A minibinder for an Entamoeba selenoprotein F/M domain

How can a small protein hold on to a surface that mixes exposed strand backbone, oily side chains and charged groups? Each polar group it covers needs a partner to replace water, and each nonpolar patch needs a matching shape. This site on an Entamoeba selenoprotein F/M domain-containing protein poses that problem to an 85-residue minibinder.

Target sequence: MILFILLFSLCLSLDSSKYFKTSIETRVVCTRGEGVSTFLEEEVKNYPMVIFMINQKTKDVMKFYNIAGDIIEELDISNYSFKQIVDALDERGFRQFYKEK

Starting binder: SPYFYFRFLANPARVIELIRLMLRRLLEEGEYSPEVAREVYEEVAEEAEDLGYSDEDIDAVFEFFSSLDDEEIRELVEDFKEEYQ

All structures and changes in binding here are computed, not measured. At the start, a short binder strand pairs with the target's strand at Ile54, while the binder's first and fourth helices cover the target loop around Val28 and Val29. Each step mutates the best binder so far, the incumbent, and is compared with it.

Is D59E positive, negative or null for predicted affinity? Null, most likely. This third-helix position has no steady target contact as aspartate or glutamate, so a longer side chain with the same charge changes little. Asp59 stays.

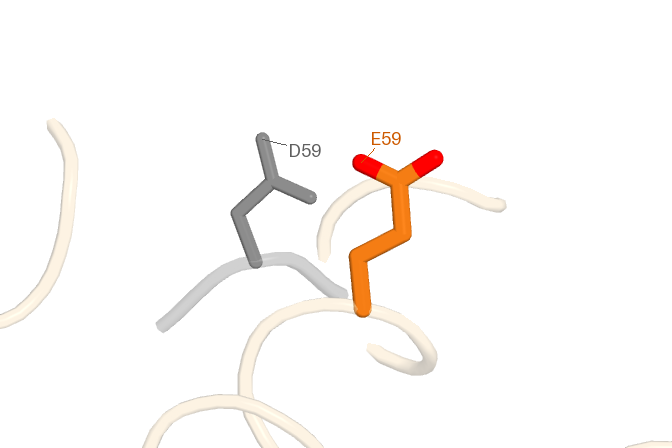
D59E, with no target residue near enough to draw; close-ups show old side chains in gray, new ones in orange and target residues in blue. Each close-up shows one of several predicted models, with close polar atoms joined by dashes; a bond that most other predictions lack is treated as absent in the text.

Is the binder improved by R20I? It appears not; predicted binding worsens. Arg20, in the first helix, hydrogen-bonds to the backbone of target Val28, which an isoleucine side chain cannot do. The variant has no reliable pose, so whether the lost bond or the new shape is responsible remains open. Arg20 stays.

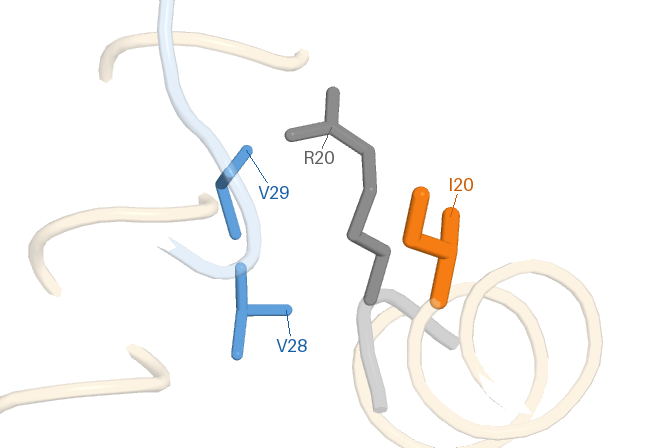
R20I beside target Val28 and Val29.

True or false: the Y5D+P12L+L76P variant is predicted to bind less tightly than the incumbent. True, by a wide margin, and its placement is uncertain. Binder Tyr5 grazes target Met53, Pro12 rests on target Phe52, and Leu76 covers target Val28 and Val29. Proline may disrupt the fourth helix, but blame cannot be assigned, and all three are dropped.

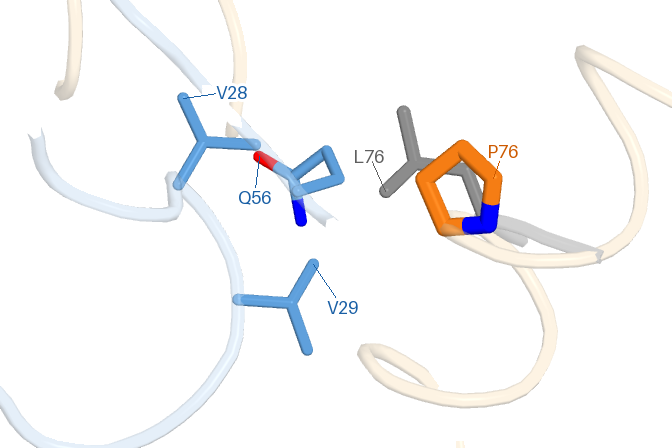
L76P, laid onto the earlier pose, with target Val28, Val29 and Gln56.

How does F4W+Y5I+I16K rate for predicted affinity? Strongly negative, again without a trustworthy pose. The binder's Phe4 pairs with target Ile54, its Tyr5 lies next along the strand, and its Ile16 meets target Arg32 and Phe52. Lysine would bring positive charge near an arginine and an aromatic ring, one plausible cost among several. The set is discarded.

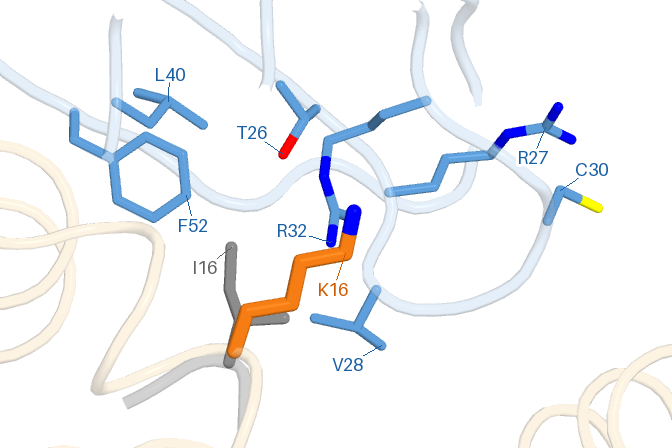
I16K, laid onto the earlier pose, near target Val28, Arg32, Leu40 and Phe52.

Does Y5E+I16L+F80Y improve the binder? It appears so in the model, and this becomes the incumbent. Binder Leu16 touches target Val28, Phe52 and Ile54, where isoleucine touched Arg32 and Phe52. Glu5 settles against target Met53, while Tyr80 loosens the fourth helix's contact with target Val29. Binder Pro12 and Ala13 also reach target Val44 and Leu40, respectively, although Glu83 loses its bond to the target's Cys30 backbone. Better nonpolar packing may explain the gain, but no mutation earns it alone.

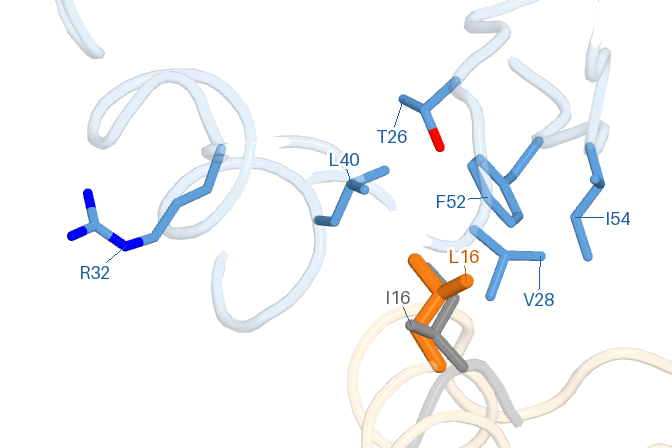
I16L among target Val28, Arg32, Phe52 and Ile54.

True or false: Y3M weakens predicted binding. False; binding is roughly equal. Methionine lies against target Met53 and Asn55 just as tyrosine does, suggesting that this strand position needs no ring. The incumbent stands.

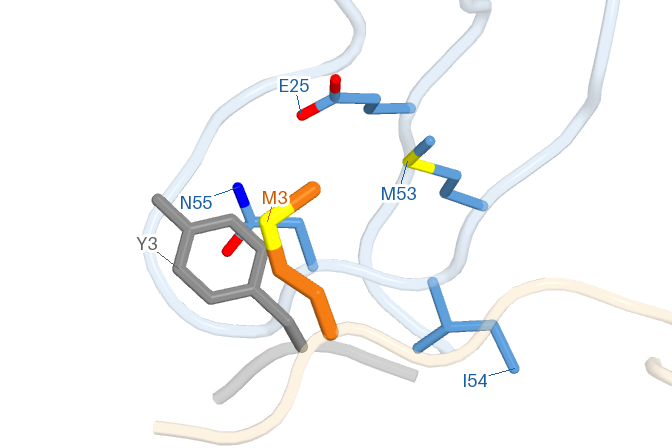
Y3M beside target Met53 and Asn55.

Rate L9Y+L23M+L76F for predicted affinity. Negative, most likely. Binder position 9 makes no steady contact either way. Met23 loses leucine's light touch on target Val28 and Val29, and Phe76 keeps target Gln56 but loses Val28. Binder Pro2 also lets go of target Gln56 and Lys57. Small gains elsewhere apparently fail to compensate, and the set is dropped.

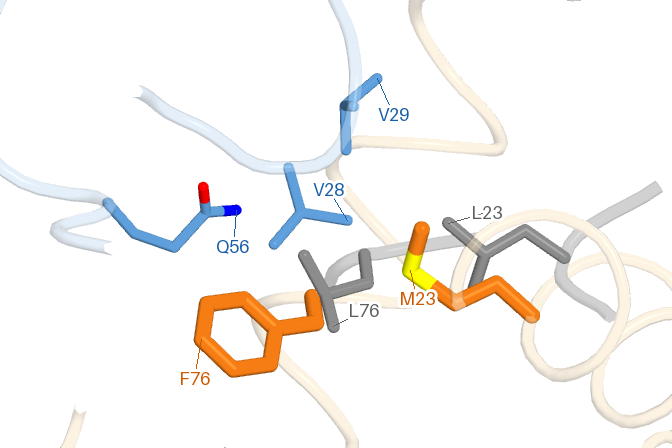
L76F and L23M near target Val28, Val29 and Gln56.

Is the binder improved by L16V? It appears not; predicted binding worsens and the pose becomes uncertain. Valine is a carbon shorter and probably cannot span target Val28, Phe52 and Ile54 as leucine does. Leu16 stays.

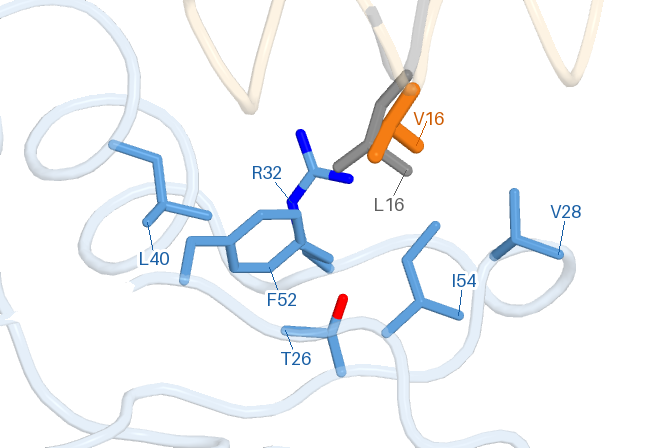
L16V facing target Val28, Phe52 and Ile54.

True or false: the F6V variant is expected to bind less tightly than the incumbent. False; it is expected to bind more tightly. Just past the binder's strand, valine keeps phenylalanine's contacts with target Phe52 and Ile54 and adds backbone hydrogen bonding to Phe52. The smaller side chain plausibly lets the chains approach and extend their pairing. Val6 is carried forward.

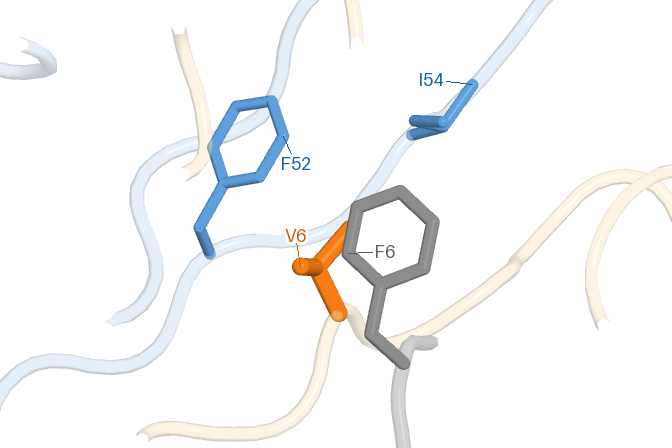
F6V against target Phe52 and Ile54.

Is E5G+P12A+Y80F positive, negative or null for predicted affinity? Strongly negative, with no dependable pose. Glycine removes the side chain lying on target Met53 and may loosen the binder's strand. Alanine replaces a proline nestled among target Leu40, Val44 and Phe52, while Phe80 restores the starting residue near target Val29. Their effects cannot be separated, and none is kept.

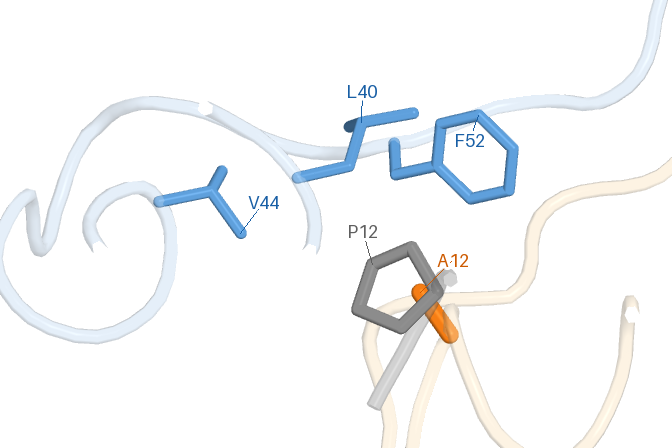
P12A near target Leu40, Val44 and Phe52.

Does A13L improve the binder? It appears not; predicted binding hardly changes. Leucine keeps this first-helix position's contacts with target Leu40 and Glu41 and adds Ser37. There seems to be room here, but little reward for filling it. Ala13 stays.

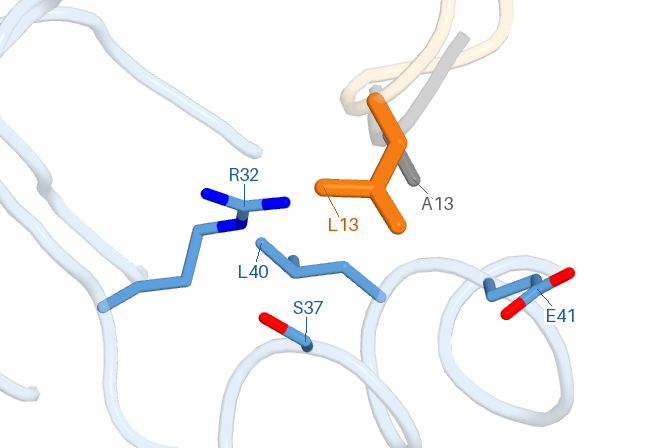
A13L beside target Ser37, Leu40 and Glu41.

True or false: F4L weakens predicted binding. True. Phenylalanine lies against target Ile54 and pairs with its backbone, whereas leucine makes no steady contact. Binder Pro2, Val6 and Ala13 also lose contacts, suggesting that the ring helps seat the binder. Phe4 stays.

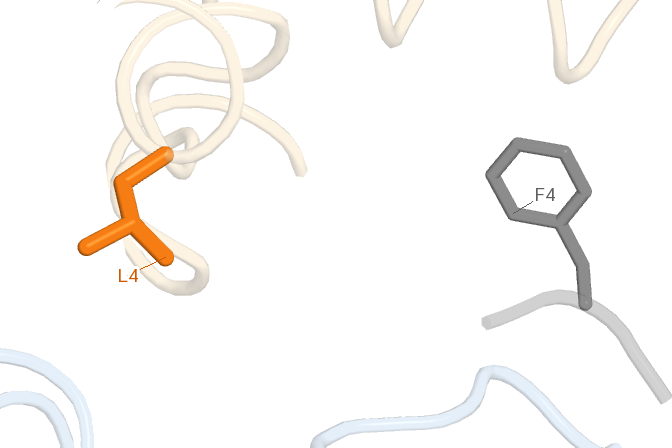
F4L, with the old binder laid onto the new pose and no target residue near enough to draw.

How does E5S+R14F+L16M rate for predicted affinity? Strongly negative. In the binder's first helix, Phe14 reaches target Glu41 where arginine had no steady partner, but Met16 keeps only Phe52 of leucine's target contacts. Ser5 merely brushes the target strand, and binder Val6 and Phe64 lose target Ile54 and Val28, respectively. Thinner central packing is a likely cause, and the set is rejected.

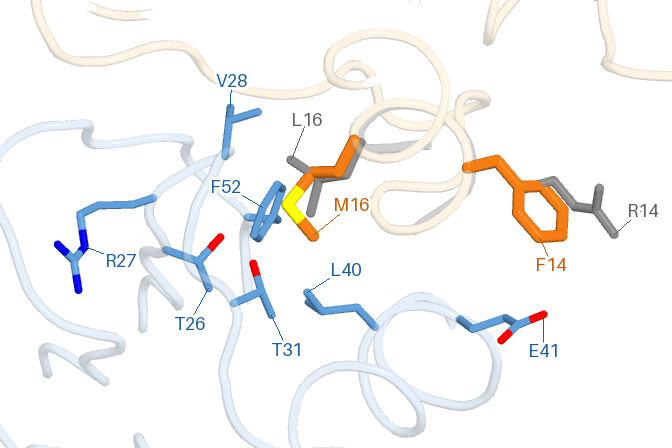
L16M and R14F near target Val28, Glu41 and Phe52.

Is the binder improved by Y3V? It appears so in the model, and Val3 joins the incumbent. Valine touches target Met53 and Asn55, as tyrosine and methionine do, so its own contacts do not explain the gain; its preference for strand geometry may. Elsewhere, binder Glu83 gains a hydrogen bond to target Thr31, while Pro2 loses its backbone bond to target Gln56 and Glu5 eases off target Met53.

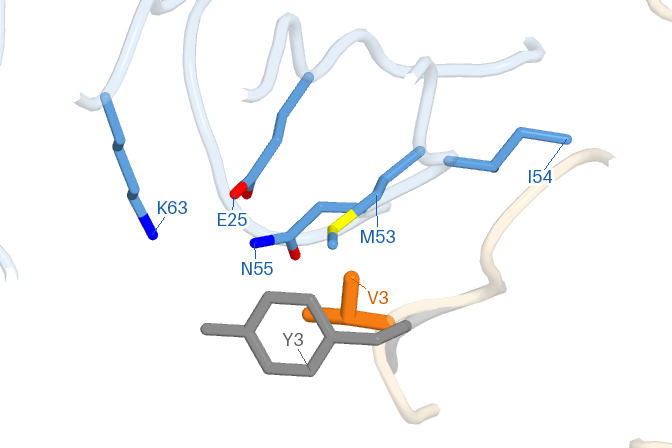
Y3V beside target Met53 and Asn55.

True or false: F4L, made in this new incumbent, is predicted to bind less tightly. True. This time leucine preserves both packing and backbone pairing with target Ile54, so the contacts do not explain the loss. The broader ring may simply fit better, and Phe4 stays.

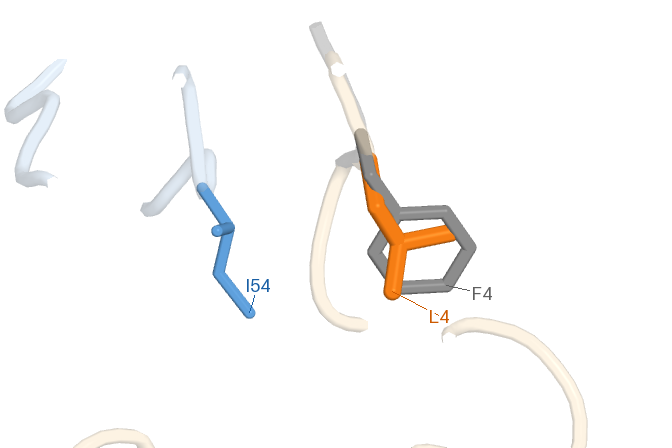
F4L beside target Ile54.

Rate E5D for predicted affinity. Negative, and strongly so. Binder Glu5 only skims target Ile51, Phe52 and Met53, and aspartate still skims the last two. So small a difference hardly explains the loss, though aspartate's poor fit to strand geometry might. Glu5 stays.

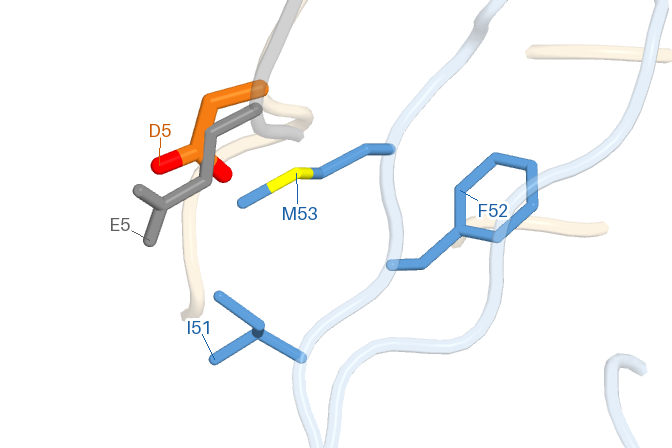
E5D beside target Ile51, Phe52 and Met53.

Does P2N+E17R+R20L improve the binder? It appears so in the model, and all three are kept. Binder Asn2 forms a backbone hydrogen bond with target Gln56, where proline only grazed Ile54. Arg17 makes a salt bridge to target Glu41, replacing a glutamate with no steady partner. Leu20 gives up arginine's bond to the target's Val28 backbone, but covers Val28 and Val29 and removes a positive charge near target Arg32. Binder Leu76 and Tyr80 lose contacts with target Gln56 and Val29, respectively. Since R20I fared worse, leucine's shape or its companion mutations may make the difference.

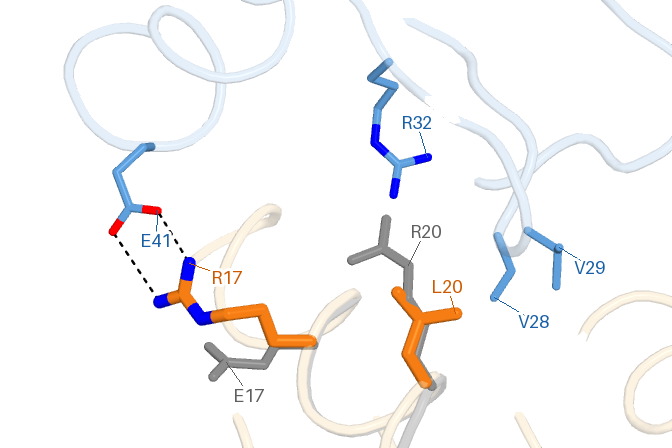
R20L and E17R with target Val28, Val29, Arg32 and Glu41.

This last incumbent is the best overall, with a confidently modelled interface and far better predicted binding than the start. It carries P2N+Y3V+Y5E+F6V+I16L+E17R+R20L+F80Y.

Final binder: SNVFEVRFLANPARVLRLILLMLRRLLEEGEYSPEVAREVYEEVAEEAEDLGYSDEDIDAVFEFFSSLDDEEIRELVEDYKEEYQ

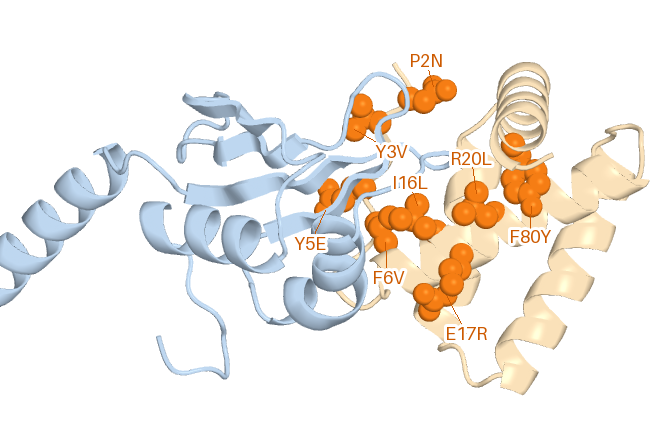
The final complex, with the target in pale blue, the binder in pale orange and side chains changed from the start as orange spheres.

For this target, the predictions favor a binder whose backbone pairs with target Phe52, Ile54 and Gln56, through binder positions 6, 4 and 2. Along that stretch they favor valine at 3 and 6, phenylalanine at 4 and glutamate at 5. Behind it they favor nonpolar cover: binder Leu16 across target Val28, Phe52 and Ile54, with Pro12 against target Leu40, Val44 and Phe52. Binder Leu20 on target Val28 and Val29, Arg17 opposite target Glu41, and Asn2 are supported only as a group. At the edge, binder Glu83 and Tyr84 supply hydrogen bonds to the target's Thr31 and Cys30.

The predictions disfavor leucine at binder position 4, aspartate at 5, valine at 16 and a lone change to isoleucine at 20. Lengthening the side chain at 13 or 59 brings no predicted gain.